# Shaping a helical minibinder against a tetratricopeptide repeat protein

Our target was a tetratricopeptide repeat protein from *Burkholderia ambifaria*: MNHDKSVTQMCPEPDMLSIVQAMGDTDVQALQVLDASRRKWPYDPRVHLLLGALHASQQQYDPARSALEEALRLSPDYPIASFMLGFLELVNGHVERAELAWVALDALPVDDTLRIFKFGLISLTRDRFAEALQRLQQGVASNTQYPLINRYIHSVIEQVRGAMDRHDESNHDDSGPSFSTPYGTPSRS

Our starting point was a 67-residue minibinder: MEDFWEELFEDFKKNFEDFKKKGIKEAIEEVKKSGNPEALINLIAFLAIMYLLYMFLKKMVEKRRKK

Backbone model:
């Protein structure tokens, strides 16, 4: 055991790029490459994360959970794996398991994007749509860690906002406070 | 409230397949220029998270239809 375990057990950069490229092709190719990669680099938590992501996208939730749990066993401080595992549990209706997986995110700074996003998702499950939207916007505004996700999250934010606006229009017959939200004049204060 | 979730889901569904195909290809090419495999891995993970969001929205609509 005189060699550096992380060097001999981790997927080399060229092989990692090949794996990610295969994930852009077909799901069959992606799975074949990832299964081979798991056998070749079983101690690289990133390979297990990618397996978890692929299985989740194929609605194979039990293999996805197993892969994400293995990634977290190998690297307990792996926030994106914790976030995905909790979201996987949330999709399956296991709110308590989701919150348990997300406890690890509470060790992150209070302005961490993933920490903020999980609170937005919790608000959304509780039909607190304005709070959820606020949290999602806050997470985008604070996000320097995952620069490519902002354009995707902005799309989600606009879809949620649009649906809220259409819903409020169909239910605008409430005698709401006239000072705060005249329709068509959004409050910027 | 049933209409809100259904509207949100239908909007997301219309854009989801384009998002999945086009977003993955564009993101992979952008990150390949940077040569940073960690950014690629995080991007793939977030795309899977966007799929989980789609499934979550679908489930919320189905839950409300049973009321």
């Amino acid at each position: 055991m005189n060699h550096d375990k992380s060097v001999t057990q981790m997927c080399p950069e060229p092989d990692m790029l090949s794996i990610v490229q295969a994930m852009g092709d077909t799901d069959v190719q992606a799975l074949q490459v990832l299964d081979a990669s798991r056998r070749k680099w079983p101690y690289d938590p990133r390979v297990h994360l990618l397996l978890g992501a692929l299985h989740a996208s194929q609605q194979q939730y039990d293999p996805a959970r197993s892969a994400l749990e293995e990634a977290l066993r190998l690297s307990p401080d792996y926030p994106i794996a914790s976030f995905m595992l909790g979201f996987l549990e949330l999709v399956n209706g296991h709110v308590e398991r989701a919150e348990l997986a997300w406890v690890a995110l509470d060790a992150l700074p209070v302005d961490d994007t993933l920490r903020i996003f999980k609170f937005g998702l919790i608000s959304l499950t509780r039909d607190r749509f304005a709070e959820a939207l606020q949290r999602l916007q806050q997470g985008v505004a604070s996000n320097t860690q995952y620069p490519l996700i902002n354009r995707y999250i902005h799309s989600v934010i606009e879809q949620v906002r649009g649906a809220m606006d259409r819903h409020d229009e169909s239910n605008h017959d409430d005698s709401g406070p006239s000072f705060s939200t005249p329709y068509g004049t959004p409050s910027r204060s | 409230m049933e209409d809100f979730w259904e509207e949100l889901f239908e909007d997301f569904k219309k854009n989801f397949e384009d998002f999945k195909k086009k977003g993955i290809k564009e993101a992979i090419e952008e990150v390949k220029k940077s040569g940073n495999p960690e950014a690629l891995i995080n991007l793939i993970a977030f795309l899977a998270i966007m799929y989980l969001l789609y499934m979550f929205l679908k489930k919320m609509v189905e839950k409300r239809r049973k009321k």

The site was largely helical, with nonpolar target residues such as V20, M84, F87 and V156 alongside polar ones such as Q59, D127 and R151. The binder laid two helices against it. All binding effects here were estimated from modeled structures, and none was tested experimentally.

At each step, a script made substitutions in the working design, the best one so far. Residues belong to the binder unless assigned to the target.

## 1. W5S and L53F

This pair left predicted binding about the same. In the first helix, S5 gave up tryptophan's packing and its hydrogen bond to target D127. In the second, the larger F53 kept target F87 and exchanged target V156 for L121 and L136, perhaps compensating.

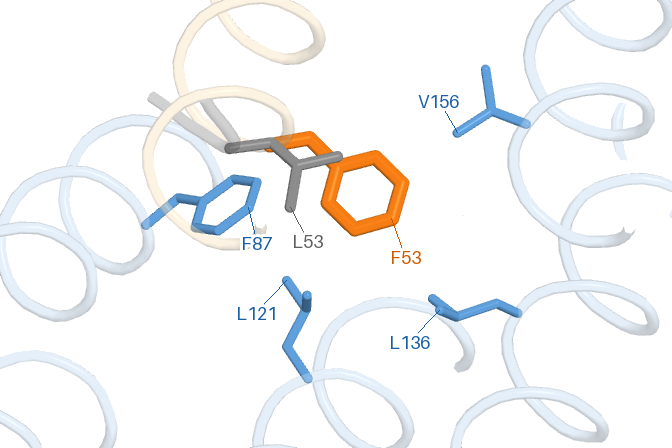
L53F, with the old side chain gray, the new one orange, and target F87, L121, L136 and V156 blue. Dashes in these pictures mark polar contacts in a single prediction; only those that persist from model to model count as bonds in the text.

## 2. M1F, A27S, E30L and G35K

These substitutions made little difference in silico. L30 lost glutamate's salt bridge to target R151, while the other three positions had at most a glancing contact before or after.

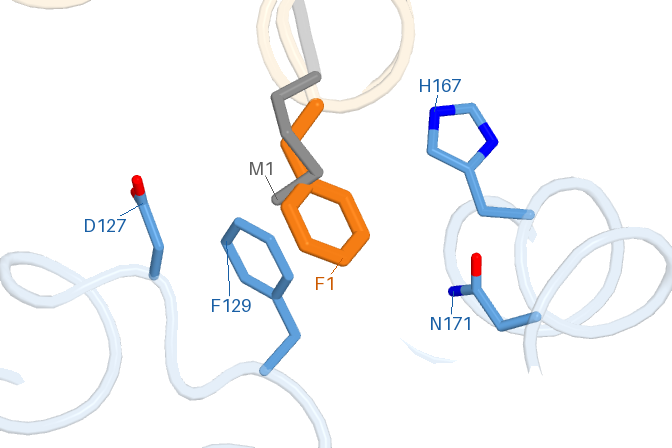
M1F with target D127, F129, H167 and N171.

## 3. F4V and F56P

Predicted binding held steady. The smaller V4 retained only target A163, and P56 traded target F87 and T125 for V91. Proline usually strains a helix, so this tolerance was surprising, though added packing by F12 and F46 may have helped.

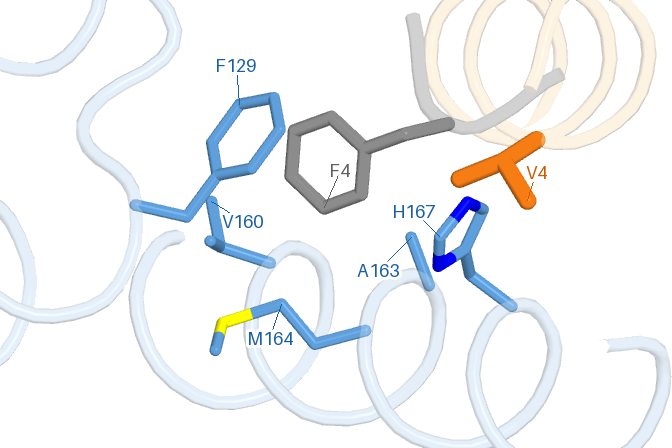
F4V with target F129, A163, M164 and H167.

## 4. K22E and M55E

Together, these were predicted to boost binding, and both entered the working design. M55 had simply rested against target Q59, whereas glutamate also accepted a hydrogen bond from it and reached target V91. Position 22 made no lasting contact either way, which suggested E55 as the cause without isolating it.

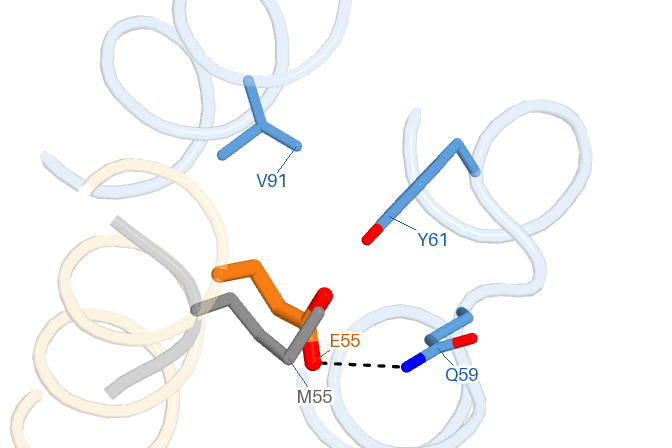
M55E with target Q59, Y61 and V91.

## 5. L43W, L52F, E55I and F56W

This combination was predicted to destabilize the complex severely. W43 lost target Y152, F52 exchanged target V91 for M84, and I55 could not hydrogen-bond to target Q59. W56 touched more of the target, but the binder shifted, possibly because three enlarged side chains crowded the second helix's contact face.

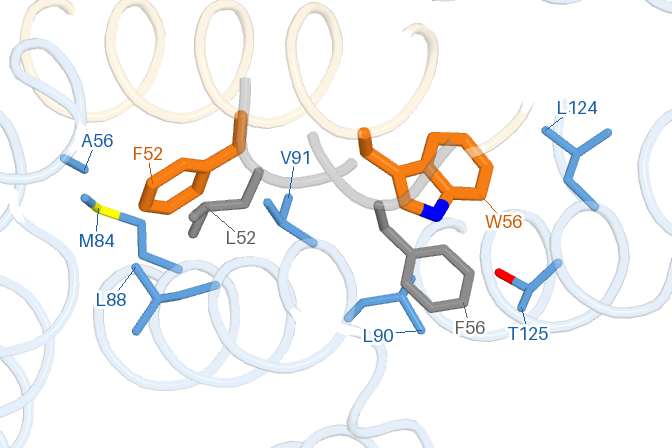
L52F and F56W with target A56, M84, L88, L90, V91, L124 and T125.

## 6. N15H, A48G, E55Y and K59E

The variant roughly matched the working design in silico. H15 stayed peripheral, G48 shed packing against target A53 and M84, and positions 55 and 59 lost hydrogen bonds to target Q59 and V91. New packing by F46 and L53 may have offset this.

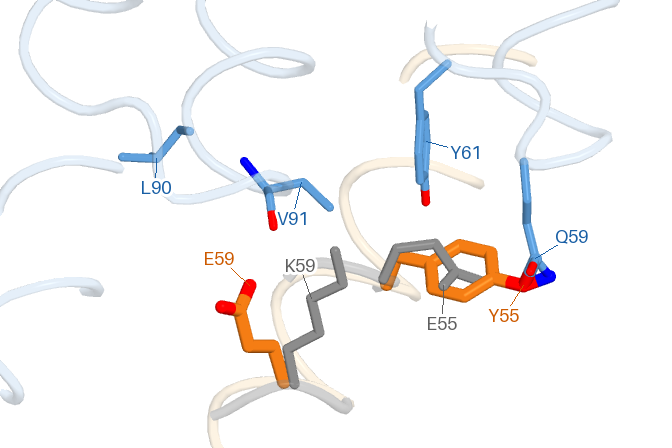
E55Y and K59E with target Q59, Y61, L90 and V91.

## 7. V31I and F56D

These two were predicted to diminish binding sharply, and the binder could no longer be placed reliably. F56 had lain against target L90 and T125, where burying a charge would probably be costly. V31I was a milder change at a marginal contact, but was not tested alone.

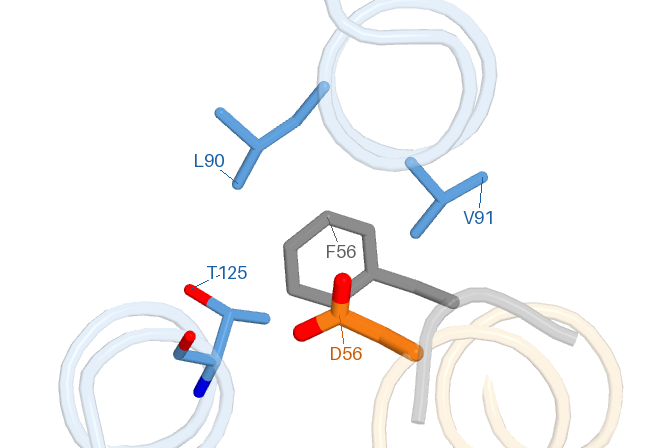
F56D with target L90, V91 and T125.

## 8. E26D and I44V

Predicted stability was essentially unchanged. Each side chain lost a carbon yet kept its partners: D26 still formed a salt bridge with target R151, and V44 still nestled against target V20, M23 and L50.

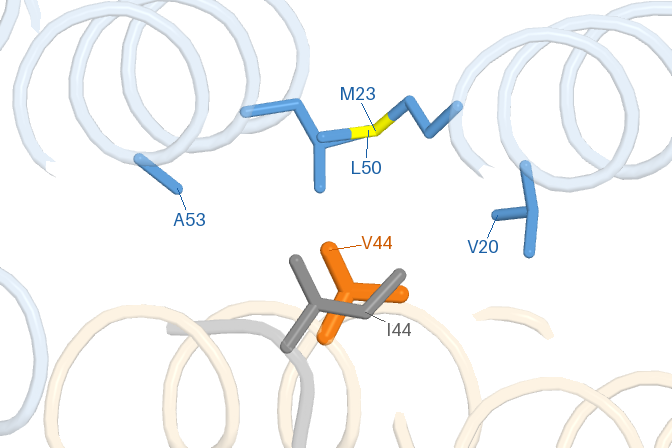
I44V with target V20, M23, L50 and A53.

## 9. W5N, L43I, A45W and L52Y

This set underperformed badly in silico, leaving no trustworthy arrangement to inspect. A45 had sat against target L49 and I80, where tryptophan may not have fitted. L52 had occupied a nonpolar patch around target F87, L88 and V91, plausibly a poor home for tyrosine's hydroxyl. The four effects could not be separated.

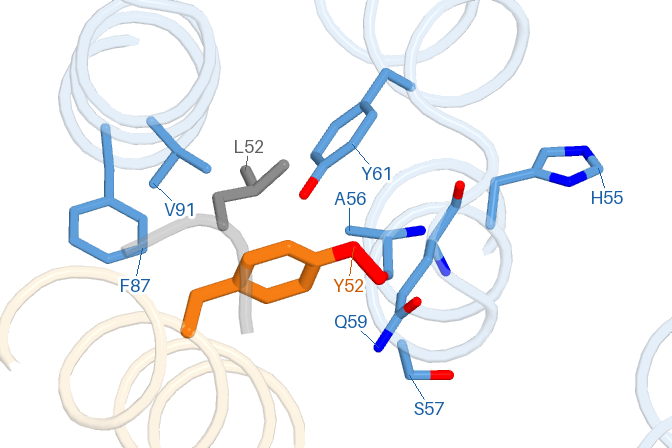
L52Y with target A56, Q59, Y61, F87 and V91.

## 10. W5G, V31A, A39V and Y51D

The net effect on predicted binding was negligible. Positions 5 and 39 lost their contacts, A31 remained marginal, and D51 replaced tyrosine's hydrogen bond to target Q59 with one to target S57. The binder moved, bringing F12 and F16 onto target Y152, which perhaps balanced the losses.

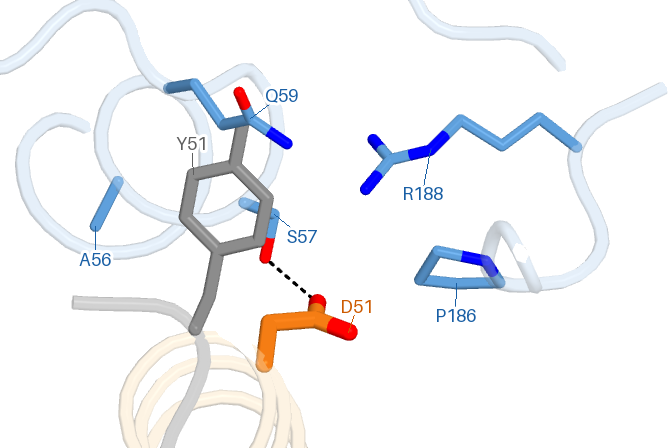
Y51D with target A56, S57 and Q59.

## 11. N15F and F56Y

This pair performed on a par with the working design in silico. F15 turned a faint contact into packing against target Y152 and S155, without evident benefit. Y56 preserved the aromatic ring and its contacts with target L90 and T125.

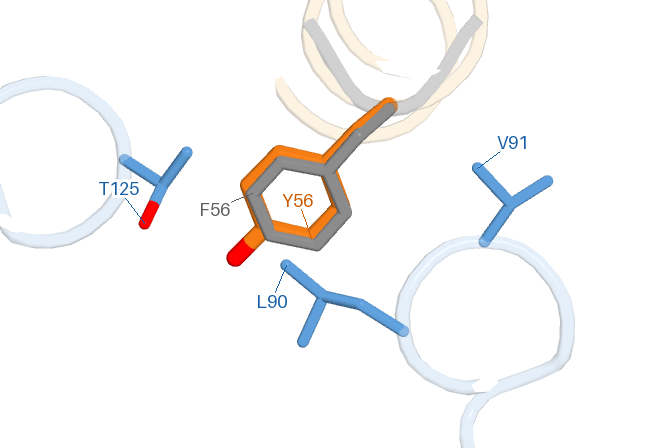
F56Y with target L90, V91 and T125.

## 12. F4W and M60A

The complex was predicted to be about as stable as before. W4 covered much the same surface as phenylalanine, including target F129 and A163. M60 had only grazed the target, so shortening it removed little.

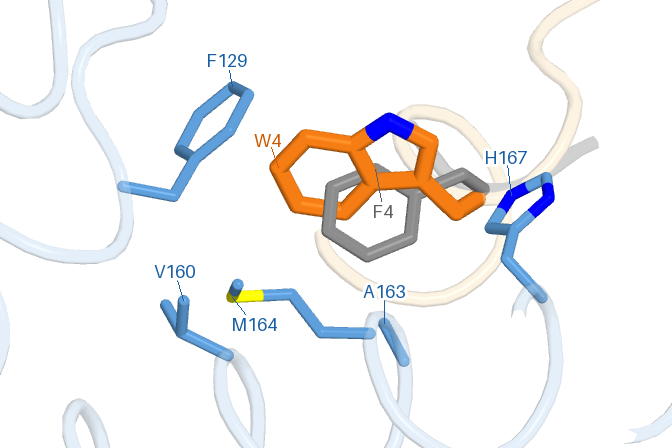
F4W with target F129, A163, M164 and H167.

## 13. E7K, E22N, Y51K and M60Q

Predicted binding hardly moved. Reversing the charge at position 7 broke a salt bridge to target R166, and K51 kept only target S57. Neither N22 nor Q60 held a contact, while N15 gained a possibly compensating hydrogen bond to target S155.

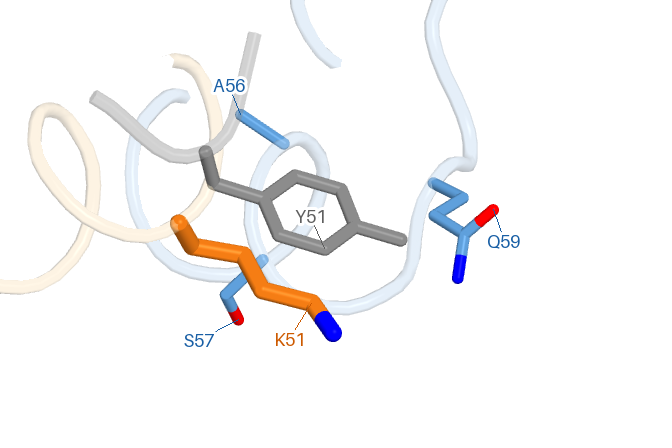
Y51K with target A56, S57 and Q59.

## 14. E7Q, F19L, E38D and M50G

These four were predicted to stabilize the complex, and all were carried forward. L19 touched target R151 as well as Y152, but Q7 and D38 lost salt bridges to target R166 and R46, and G50 lost packing against target L121.

Those local changes did not readily explain the gain. The binder also resettled, with F12 and F16 meeting target Y152. Removing methionine's bulk may have allowed a better fit, although no variant tested that alone.

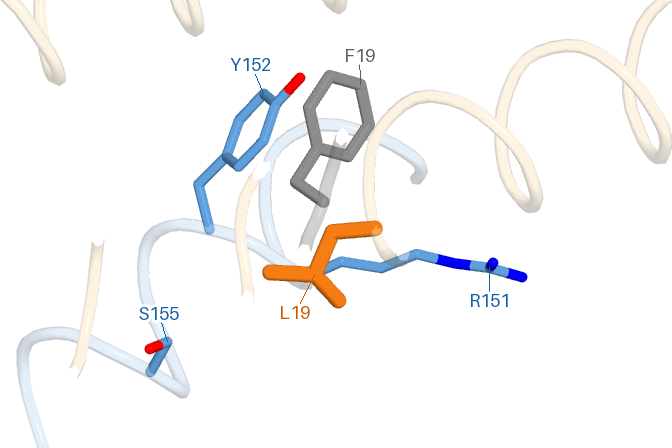
F19L with target R151, Y152 and S155.

## 15. F4Y, F12Y, N42P and Y51Q

This group was predicted to diminish binding greatly. Y4 gained a hydrogen bond to target R166 but left target F129, and Y12 left target Y152. P42 lost asparagine's hydrogen bond to the backbone of target L148. Y51, by then hydrogen-bonded to target D27 and the M23 backbone, gave way to a glutamine touching only target S57. The binder shifted, and any of these losses could have contributed.

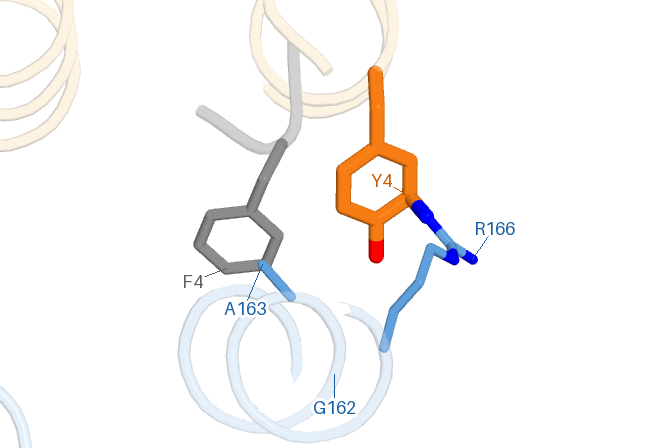
F4Y, with the old binder overlaid on the new pose, beside target G162, A163 and R166.

## 16. K21L and L57M

The pair underperformed in silico. Position 21 still only brushed target G24, and M57 actually gained packing against target V156, so neither offered a direct explanation. Elsewhere, L47 lost target M23 and Y51 lost its hydrogen bond to target D27, which may have mattered more.

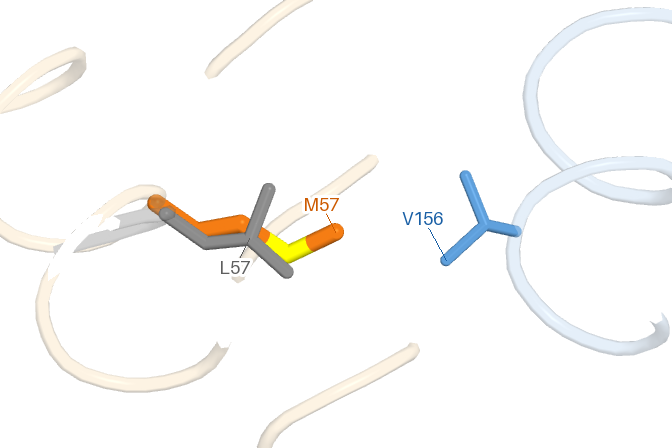
L57M with target V156.

## 17. F46Y and F56M

These substitutions were predicted to destabilize the complex. Y46 kept target I149 but swapped target L148 and Y152 for I80, L114 and Y146. M56 gained target L121 while losing target L90 and V91. Either the added hydroxyl at 46 or the missing ring at 56 might have worsened the fit.

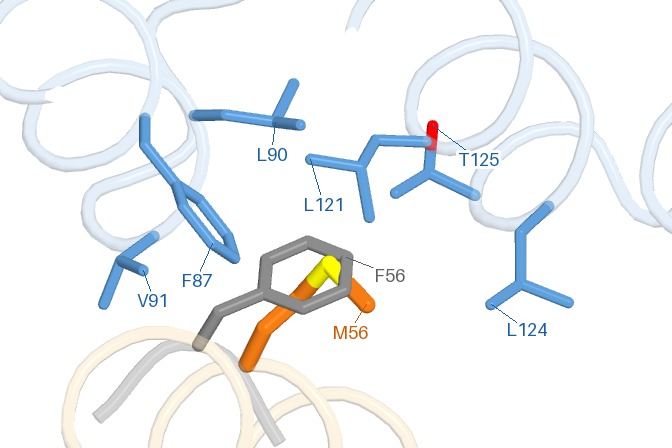
F56M with target F87, L90, V91, L121, L124 and T125.

## 18. L43M and K59F

Binding was predicted to diminish. M43 lost leucine's contact with target V20, and F59 left target Y61 and V91 for G93. A rigid ring perhaps could not follow the surface as lysine's flexible chain had.

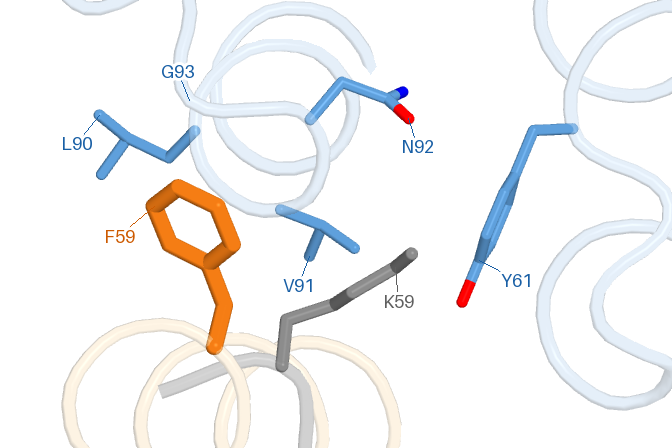
K59F with target Y61, V91 and G93.

## What this target wanted

The best design combined K22E and M55E with E7Q, F19L, E38D and M50G. It far outperformed the start in silico, with a confidently modeled interface.

Its sequence was: MEDFWEQLFEDFKKNFEDLKKEGIKEAIEEVKKSGNPDALINLIAFLAIGYLLYEFLKKMVEKRRKK

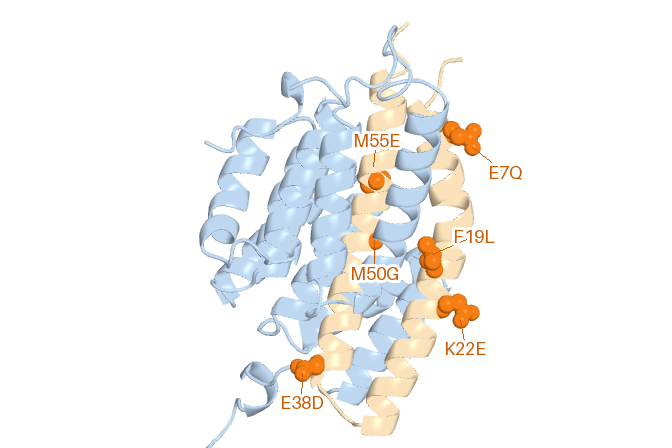
The final complex, with the target pale blue, the binder pale orange and side chains that differ from the start as orange spheres.

The predictions favored a second helix with a closely fitting nonpolar face. Small A45 sat against target I80, F46 against target L148, I149 and Y152, and L52 against target M84, F87 and L88. F56 covered the patch around target L90 and T125, though tyrosine and even proline had been tolerated earlier. From the first helix, nonpolar F12, F16 and L19 gathered around target Y152.

Around that core, the favored design used hydrogen-bonding side chains: N42 to the backbone of target L148, Y51 to target M23 and D27, and E55 to target Q59 and Y61. Positions 4, 5 and 51 had accepted varied replacements before the binder resettled, but that tolerance may have depended on its placement. The salt bridges from positions 7 and 38 appeared dispensable.

The predictions disfavored combinations that replaced L43, put large rings at 45, 52 or 59, placed aspartate at 56 or proline at 42, or paired F46Y with F56M. Because every substitution came with others, these remained cautions rather than individual verdicts. Overall, the models favored a close fit over added bulk.